# Minibinder design against a Butyrivibrio DUF402 domain-containing protein

The target is a DUF402 domain-containing protein from Butyrivibrio.

Target sequence: MLEVKEKNLDRREWYNDTQRDFKCMYQKDEYFEGGVGLITFTGLTEPEMVDSPKGKLCIADNGYQWLEIAPKDGNYVITSMFREGKIFQHYVDITLRNDIAENGDAKFYDLFLDVVVSEDGKTQTIDQNELEEAYNDGVITKEELELARKAAGDVLKLLDKNKDMLEQKIIEYRRILSESL

Starting binder: GENYMILNKLKSLEDEEVEAIAEKHDPGLKDFAGTLTYFFATMSAQEYGIDPDEATEEELEEKLFEYLKEEAPDVDEEDIEGFIEDIFELAR

Folding the sequences together gives this model.
């Protein structure tokens, strides 16, 4: 049975302190307010490979970084994955809510649906079947189903209209956190 | 083609524009203003083999009609049809 899972920006659900470093900040500027996290992988024993339309994709290996943003008033979390200083994928979790701490760390509640921007710039929505199954099984309400659909639509519009600006902010935040003590 | 251009416009409609069209036909359709982008991005193109350039406007209209009939059963079909016609006119 599917369930709404609590997740953390530091990804403690999948990685421990020997595998990655984590830094975070609370950011507030004209275009964004929320939590920002930076994961740097340092102690993985093997690369993390996932399936993609073009074959296996490595999403984590030592030296890779994930720059994560969790808007205060949004229903999504963006993880921008860096390899050799360049973004190669955006992975967007659709969320029921984001609980942002004063230091910028965050918890978020995964609503199954994800949006992925591949290295070639193509955008896909994935796991629609899990969202529908969760609703049909009574795990989520009709209101939560509609919230997820709307949030995914808003993310798709954001990526269509503002991708370049969003990426520049993400690169800036990575630089800030990389330089922080 | 032209179907690719229409689909991209449909995916980018502003919620306020959709809400105004919904109000003209049946206020119960306002709830769908926030989800049309999701619908056109996923339900009309989710099926492998539907090329955005090859899906006809009529096919997209039929899928949206089926969706709205299921999701808004209390709205008269005539109002759903008028809503869809105006949504697609906005995108042209």
């Amino acid at each position: 049975m599917l369930e709404v899972k609590e997740k953390n920006l530091d990804r403690r659900e999948w990685y421990n302190d020997t595998q990655r470093d984590f830094k975070c900040m609370y950011q507030k500027d004209e275009y964004f307010e929320g939590g920002v996290g930076l994961i740097t992988f340092t102690g993985l024993t093997e690369p993390e490979m996932v399936d993609s339309p073009k074959g296996k994709l490595c999403i984590a290996d030592n030296g890779y970084q994930w720059l994560e943003i969790a808007p205060k008033d949004g229903n999504y979390v963006i993880t921008s994955m860096f390899r050799e200083g360049k973004i190669f994928q955006h992975y967007v979790d659709i969320t029921l809510r984001n609980d942002i701490a004063e230091n910028g760390d965050a918890k978020f509640y995964d609503l199954f649906l994800d949006v992925v921007v591949s290295e070639d710039g193509k955008t896909q929505t994935i796991d629609q079947n899990e969202l529908e199954e969760a609703y049909n099984d009574g795990v989520i309400t009709k209101e939560e189903l509609e919230l997820a659909r709307k949030a995914a639509g808003d993310v798709l519009k954001l990526l269509d209209k503002n991708k370049d600006m969003l990426e520049q902010k993400i690169i800036e935040y990575r630089r800030i956190l990389s330089e922080s003590l | 083609g032209e179907n690719y251009m229409i689909l991209n416009k449909l995916k980018s409609l502003e919620d306020e524009e959709v809400e105004a069209i919904a109000e003209k036909h049946d206020p119960g359709l306002k709830d769908f203003a926030g989800t049309l982008t999701y619908f056109f991005a996923t339900m009309s193109a989710q099926e492998y083999g539907i090329d955005p350039d090859e899906a006809t406007e009529e096919e997209l209209e039929e899928k949206l009609f089926e969706y709205l009939k299921e999701e808004a059963p209390d709205v008269d079909e005539e109002d759903i049809e008028g809503f869809i016609e105006d949504i697609f006119e906005l995108a042209r």

All structures and outcomes here are computed rather than measured, and real binding may differ.

## 1. p.Asp15Glu/p.Thr37Phe

The substitution set p.Asp15Glu/p.Thr37Phe is predicted to underperform the parent, the best design so far, which here is the starting binder. The parent's Asp15, in helix 2, forms salt bridges with target Lys150 and Lys157, while its Thr37, in helix 3, rests against target Gly153, Leu156 and Lys157. The variant has no reliable modelled pose. Glutamate keeps the charge, so crowding by phenylalanine is a plausible cause, though neither change is isolated.

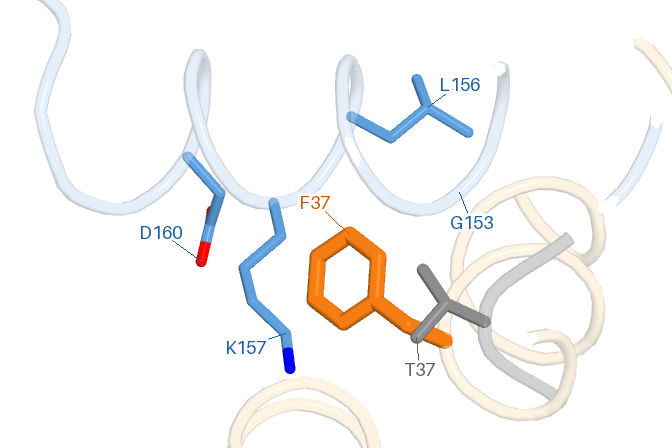
Binder p.Thr37Phe with target Gly153, Leu156, Lys157 and Asp160, showing the old side chain in gray, the new one in orange and target residues in blue. Throughout, dashed lines are the polar contacts of just the one model drawn; the discussion ignores those that don't recur across predictions.

## 2. p.Thr35His/p.Tyr38Ser

In mutant p.Thr35His/p.Tyr38Ser, predicted target binding is diminished. On binder helix 3, Thr35 lies against target Arg149 and Lys150, and Tyr38 against target Leu113, Arg149 and Ala152. The mutant cannot be placed with confidence. Serine probably leaves the aromatic ring's space empty, and histidine may be too bulky for position 35.

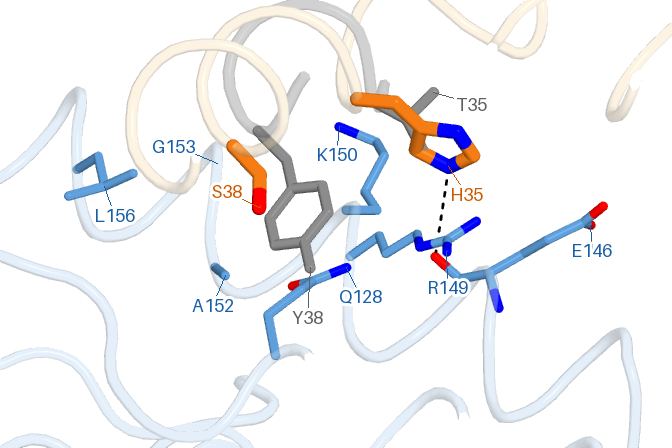
Binder p.Thr35His/p.Tyr38Ser with target residues including Arg149, Lys150 and Ala152.

## 3. p.Gly34Tyr/p.Tyr67Met

The p.Gly34Tyr/p.Tyr67Met variant's modelled grip on the target is looser than the parent's. Binder Gly34, in helix 3, grazes target Arg149 and Lys150, and binder Tyr67, in helix 4, just reaches the same arginine. The new contacts are uncertain. Glycine lets helices approach closely, so a ring here could hold the two proteins apart.

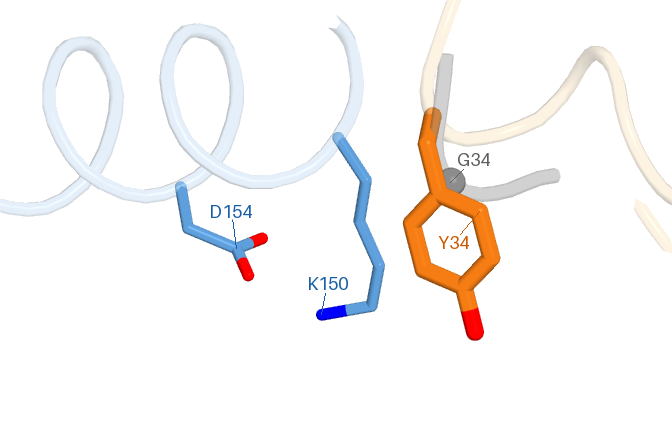
Binder p.Gly34Tyr with target Lys150 and Asp154.

## 4. p.Thr35Val/p.Tyr38Asp

For p.Thr35Val/p.Tyr38Asp, the prediction is this: it binds the target worse. The parent's packing around target Arg149 gives way to no dependable arrangement. Valine keeps threonine's shape but lacks its hydroxyl. Aspartate replaces a ring with a short, charged group, which likely suits the nonpolar target Leu113 and Ala152 poorly, even with an arginine nearby.

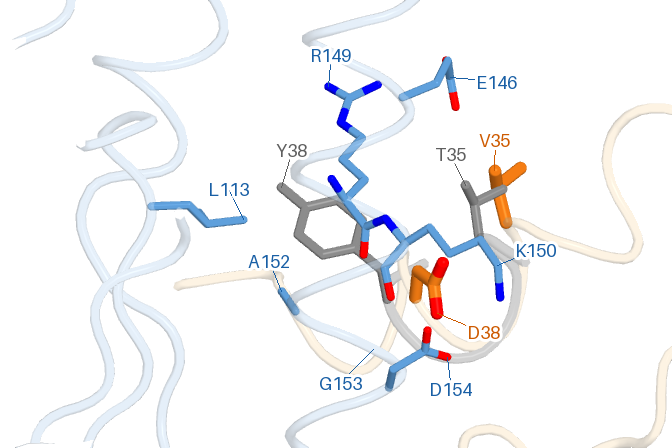
Binder p.Thr35Val/p.Tyr38Asp with target residues including Leu113, Arg149, Lys150 and Ala152.

## 5. p.Ser12Gln/p.Thr37Asp

The p.Ser12Gln/p.Thr37Asp variant is expected to bind the target worse. Binder Ser12, in helix 1, only skims target Lys157, Asp160 and Lys161, whereas binder Thr37 is seated on the target helix. No trustworthy pose emerges for the variant. Aspartate could in principle pair with target Lys157, but burying its charge beside target Gly153 and Leu156 may cost more.

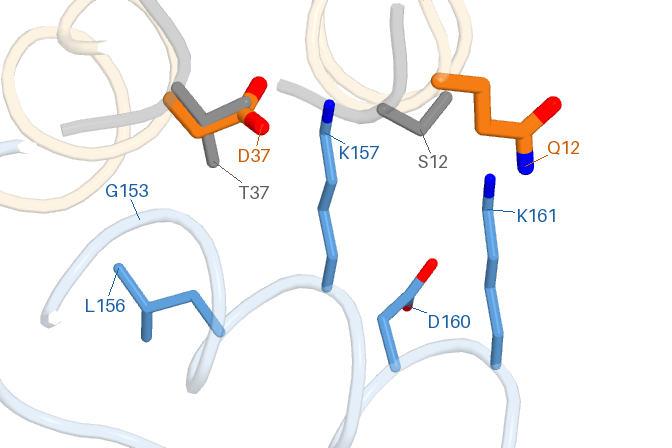
Binder p.Ser12Gln/p.Thr37Asp with target Gly153, Leu156, Lys157, Asp160 and Lys161.

## 6. p.Asp31Asn/p.Thr35Ser

The substitution set p.Asp31Asn/p.Thr35Ser is predicted to outperform the parent, and both changes carry forward. Binder position 31, in helix 3, has no lasting target contact as either residue. Binder Ser35 only brushes target Arg149, where threonine leaned on both Arg149 and Lys150. The contacts do not explain the gain; a smaller side chain or the loss of a negative charge might help.

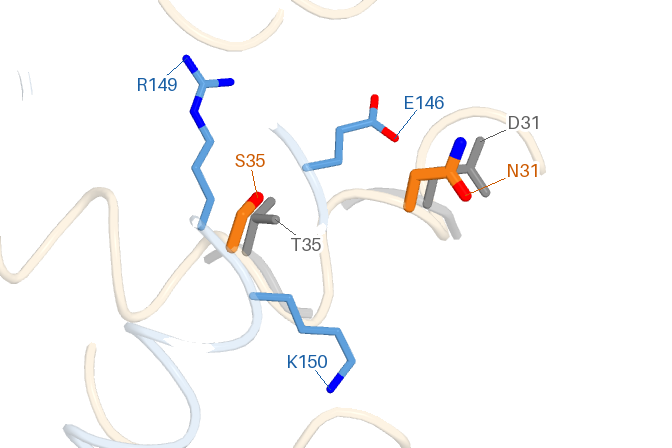
Binder p.Asp31Asn/p.Thr35Ser with target Glu146, Arg149 and Lys150.

## 7. p.Gly34Val/p.Thr37Phe

In mutant p.Gly34Val/p.Thr37Phe, computed target binding is greatly diminished. The parent's Gly34 lightly meets target Arg149, Lys150 and Gly153, and its Thr37 sits on target Gly153, Leu156 and Lys157. The mutant's placement is unresolved. Both changes add bulk to one face of helix 3, which may keep it from lying close to the target.

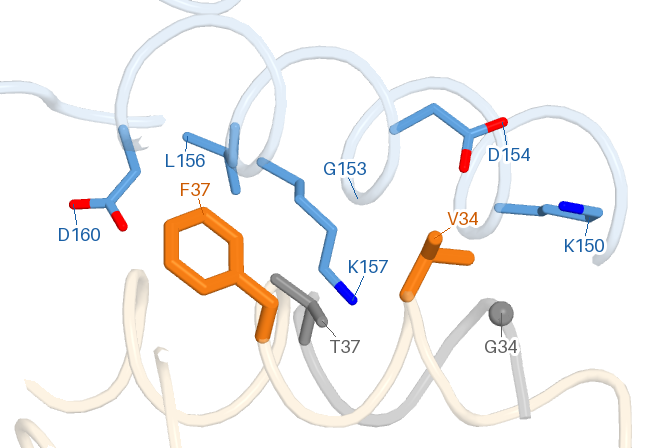
Binder p.Gly34Val/p.Thr37Phe with target residues including Lys150, Gly153, Leu156 and Lys157.

## 8. p.Phe39Leu/p.Glu71Asn

The p.Phe39Leu/p.Glu71Asn variant's predicted grip is looser than before. Binder Glu71, in helix 4, forms salt bridges with target Lys142 and Arg149, which neutral asparagine cannot do. That loss is a likely cause, although the variant has no reliable pose. Binder Phe39 makes no consistent target contact, but replacing it could affect how helix 3 is supported.

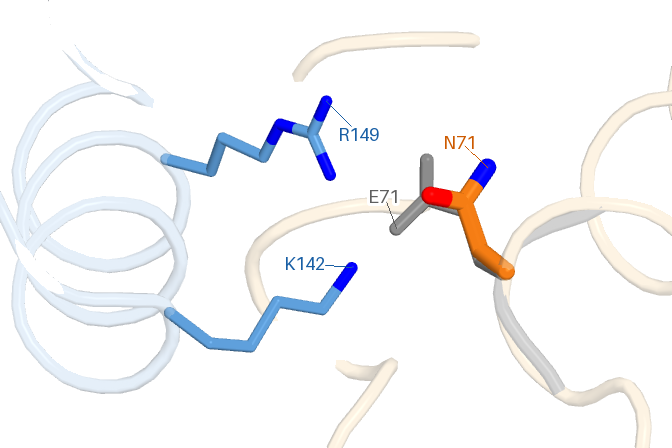
Binder p.Glu71Asn, laid onto the parent's pose, with target Lys142 and Arg149.

## 9. p.Thr37Tyr/p.Gln46His

With p.Thr37Tyr/p.Gln46His, the computed result is this: it binds the target far worse. Binder Gln46 sits in a loop without persistent target contact, while binder Thr37 fits against target Gly153, Leu156 and Lys157. The variant's contacts cannot be assigned. As with phenylalanine, a ring at position 37 may be too large for this close approach.

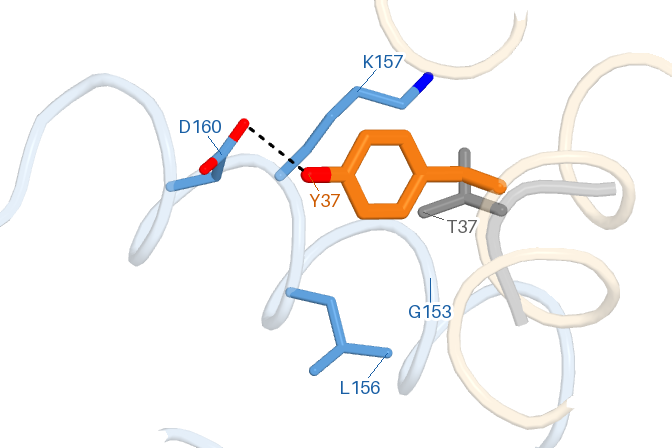
Binder p.Thr37Tyr with target Gly153, Leu156, Lys157 and Asp160.

## 10. p.Glu14Arg/p.Tyr67Gly

The p.Glu14Arg/p.Tyr67Gly variant is predicted to bind the target worse. In the parent, loop residue Glu14 pairs with target Lys161, and Tyr67 grazes target Arg149. No convincing complex is modelled for the variant. Arginine would turn attraction into repulsion, and glycine may destabilize binder helix 4.

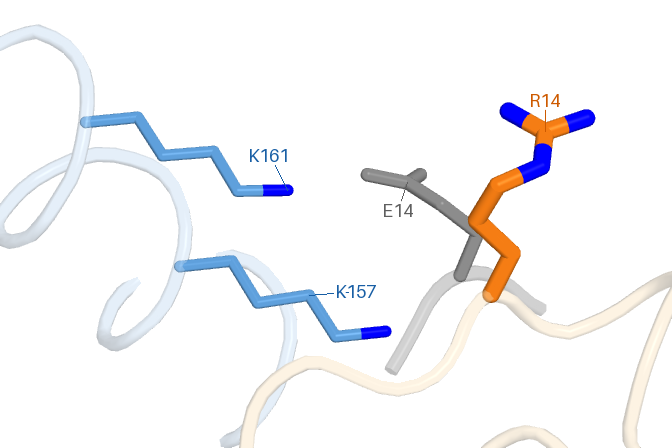
Binder p.Glu14Arg with target Lys157 and Lys161.

## 11. p.Phe32Leu/p.Ala33Ile

The substitution set p.Phe32Leu/p.Ala33Ile is predicted to outperform the parent by a wide margin, and both changes carry forward. Neither helix 3 position has a stable target contact beforehand. Now binder Leu32 lightly meets target Lys142 and Glu146, and binder Ile33 brushes that same glutamate.

The pose also shifts. Binder Gly34 and Ser35 gain backbone hydrogen bonds to target Glu146, and the serine side chain bonds to it too. The backbone hydrogen bond from binder Leu13 to target Lys157 is lost, as is the salt bridge from binder Glu14 to target Lys161, while binder Asp15 escapes the like charge of target Asp154. The benefit probably comes from this reseating more than from the new side chains' own contacts, and neither change can be credited alone.

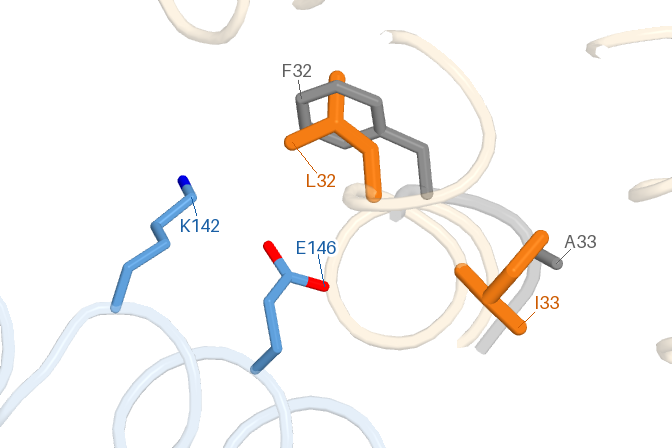
Binder p.Phe32Leu/p.Ala33Ile with target Lys142 and Glu146, the old binder laid onto the new pose.

## 12. p.Ile33Trp/p.Tyr67Trp

In mutant p.Ile33Trp/p.Tyr67Trp, expected target binding is sharply diminished. Binder Ile33 and Tyr67 make only glancing contact with target Glu146 and Arg149, respectively, and the mutant cannot be positioned reliably. Light contact need not mean spare room: either tryptophan could disturb the interface or the binder's own packing.

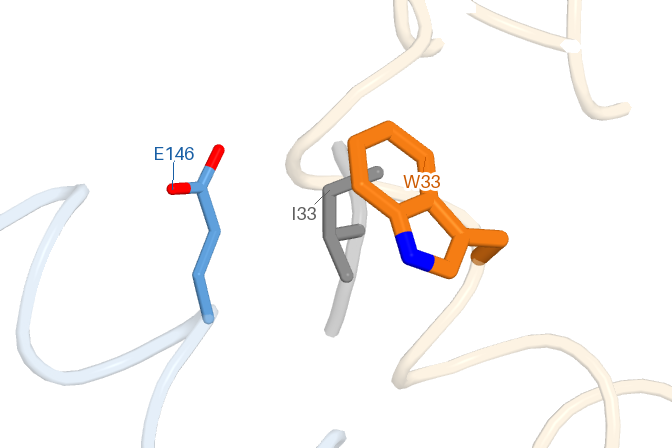
Binder p.Ile33Trp with target Glu146.

## 13. p.Leu32Phe/p.Ser35Asn

The p.Leu32Phe/p.Ser35Asn variant's modelled grip is much looser than the parent's. Binder Ser35 hydrogen-bonds to target Glu146 and Arg149, and binder Leu32 skims target Lys142 and Glu146. The variant's pose is uncertain. Restoring phenylalanine may undo the shift of step 11, and asparagine, though polar, may be too long to reproduce serine's bonds.

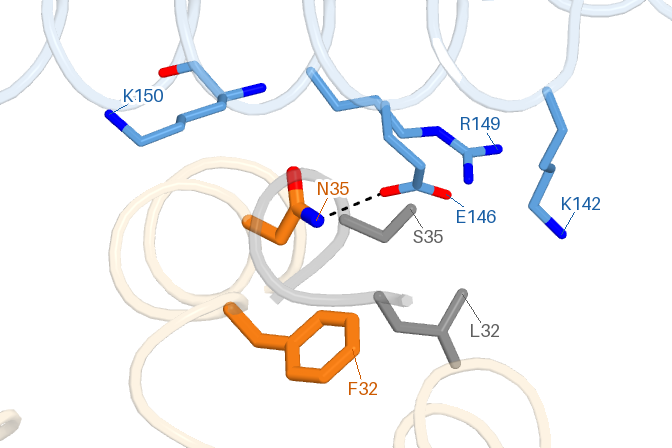
Binder p.Leu32Phe/p.Ser35Asn with target Lys142, Glu146, Arg149 and Lys150.

## 14. p.Thr37Gln/p.Glu71Trp

For p.Thr37Gln/p.Glu71Trp, the expectation is this: it binds the target far worse. Binder Gln37 keeps threonine's hydrogen bond and packing with target Lys150 but loses target Gly153. Binder Trp71 lies against target Glu132, Tyr135, Leu145 and Arg149 and makes a backbone hydrogen bond with target Lys142, giving up glutamate's salt bridges to that lysine and arginine.

Elsewhere, binder Tyr38 loses its packing against target Thr125, binder Ala41 loses target Gly153, and binder Glu70 nears the like charge of target Glu132. The tryptophan's broad contact apparently does not repay these costs.

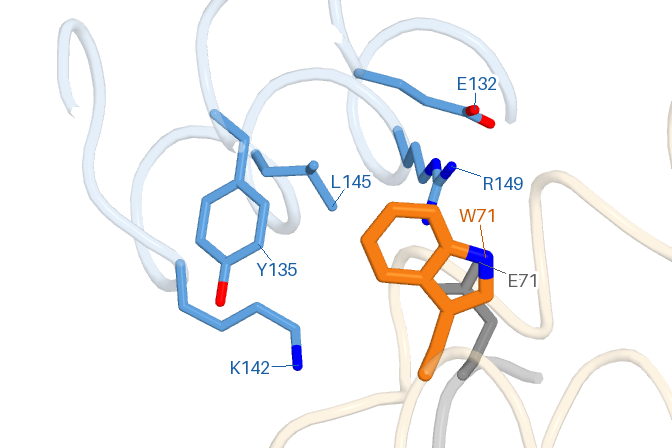
Binder p.Glu71Trp with target Glu132, Tyr135, Lys142, Leu145 and Arg149.

## 15. p.Ala41Leu/p.Thr42Leu

The p.Ala41Leu/p.Thr42Leu variant is computed to bind the target much worse. On binder helix 3, Ala41 nestles against target Gly153 and Leu156, and Thr42 just reaches target Thr125 and Leu156. No dependable pose results from the changes. Leucine suits this largely nonpolar patch chemically, so size is the likelier problem.

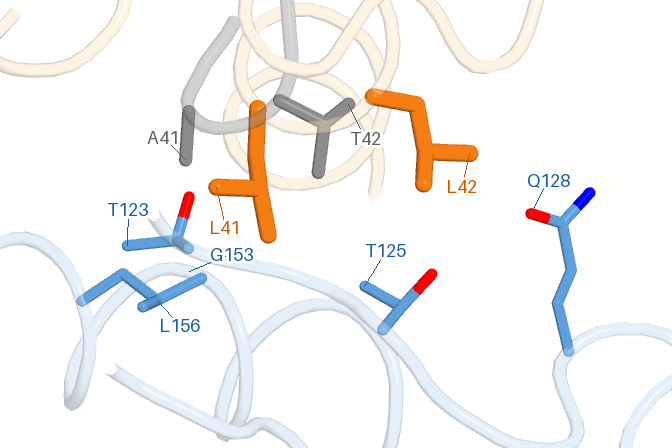
Binder p.Ala41Leu/p.Thr42Leu with target residues including Thr125, Gly153 and Leu156.

## 16. p.Ser35Trp/p.Thr42Gln

The substitution set p.Ser35Trp/p.Thr42Gln is predicted to underperform the parent heavily. It removes the binder hydroxyl that bonds to target Glu146 and Arg149, and lengthens a side chain near target Thr125 and Leu156. The resulting contacts are unresolved, but tryptophan seems unlikely to fit where the binder backbone itself meets the target.

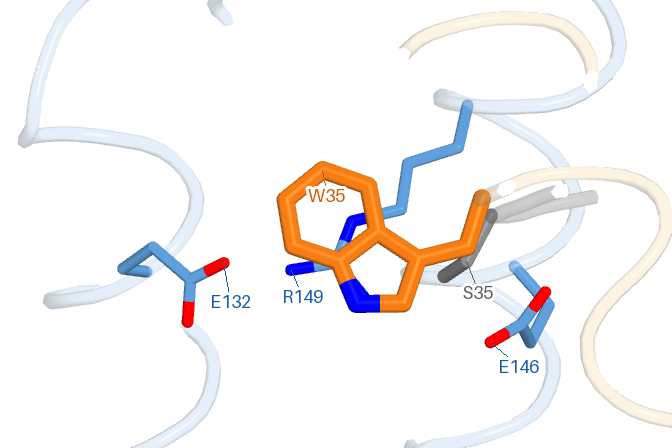
Binder p.Ser35Trp with target Glu132, Glu146 and Arg149.

## 17. p.Ser35Val/p.Glu71Val

In mutant p.Ser35Val/p.Glu71Val, predicted target binding is greatly diminished. Valine offers neither the side-chain hydrogen bonds of binder Ser35 nor the salt bridges of binder Glu71, and the mutant has no credible placement. Target Lys142, Glu146 and Arg149 are plausibly left short of polar partners.

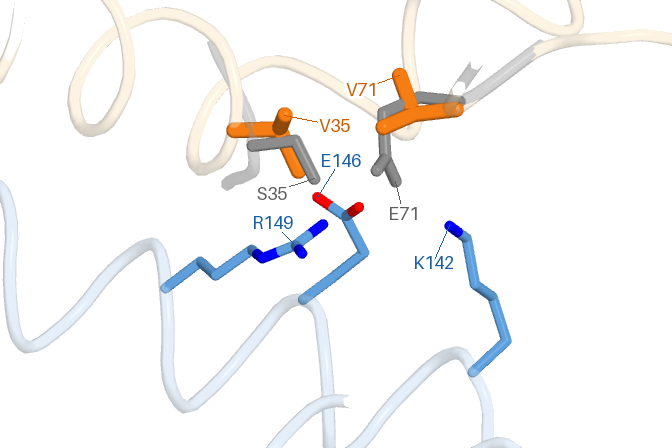
Binder p.Ser35Val/p.Glu71Val, laid onto the parent's pose, with target Lys142, Glu146 and Arg149.

## 18. p.Ser35Phe/p.Thr37Phe

The p.Ser35Phe/p.Thr37Phe variant's expected grip is far looser than before. The parent's Ser35 hydrogen-bonds to target Glu146 and Arg149, and its Thr37 to target Lys150. The variant yields no clear pose. Swapping both small hydroxyl side chains for rings probably combines lost hydrogen bonds with crowding.

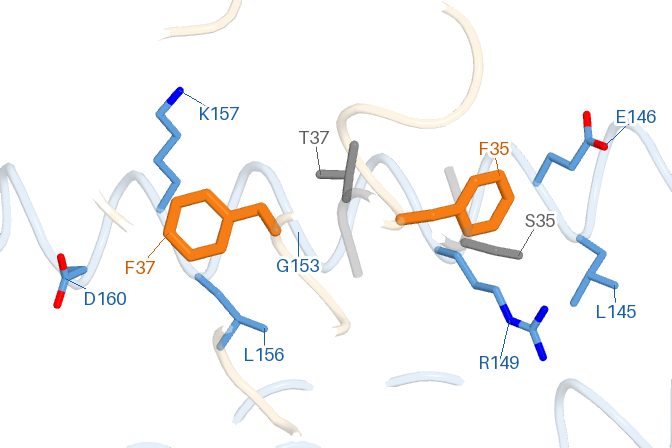
Binder p.Ser35Phe/p.Thr37Phe with target residues including Glu146, Arg149, Gly153 and Leu156.

## The best design and what the predictions favor

The best design comes from step 11. It carries p.Asp31Asn/p.Phe32Leu/p.Ala33Ile/p.Thr35Ser, has a confidently modelled interface, and is predicted to bind far better than the starting binder.

Final binder: GENYMILNKLKSLEDEEVEAIAEKHDPGLKNLIGSLTYFFATMSAQEYGIDPDEATEEELEEKLFEYLKEEAPDVDEEDIEGFIEDIFELAR

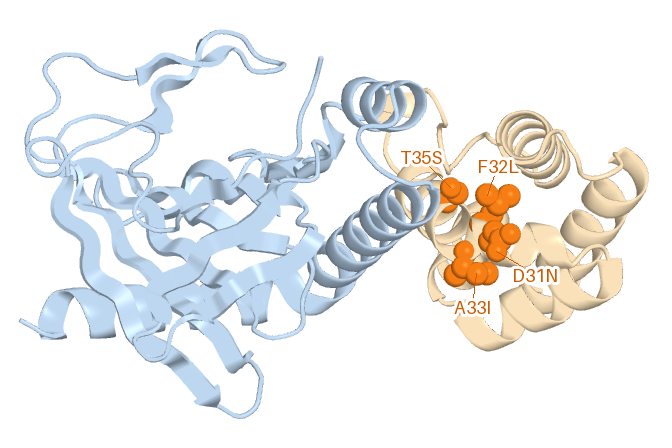
The whole final complex, with the target in pale blue, the binder in pale orange and side chains that differ from the start as orange spheres.

The predictions favor a binder whose helix 3 presents small residues to the target helix. Binder Gly34 and Ser35 make backbone hydrogen bonds to target Glu146, and the serine hydroxyl engages both that glutamate and target Arg149. Binder Thr37 bonds to target Lys150 and rests on target Gly153, while binder Ala41 fits against target Gly153 and Leu156. The large exception is binder Tyr38, which covers target Leu113, Thr125, Gln128, Arg149 and Ala152 and hydrogen-bonds to the threonine. Binder Leu32 and Ile33 are favored as a pair, apparently for the pose they promote.

Complementary charges flank this core: binder Glu71 pairs with target Lys142 and Arg149, despite nearby target Glu146, binder Asp15 with target Lys150, and binder Lys11 with target Asp160.

The predictions disfavor added bulk at binder positions 34, 35, 37 and 41, aspartate at 37, a short side chain at 38, and loss of the negative charge at 71. Because every step combines changes, these position-by-position preferences remain inferences.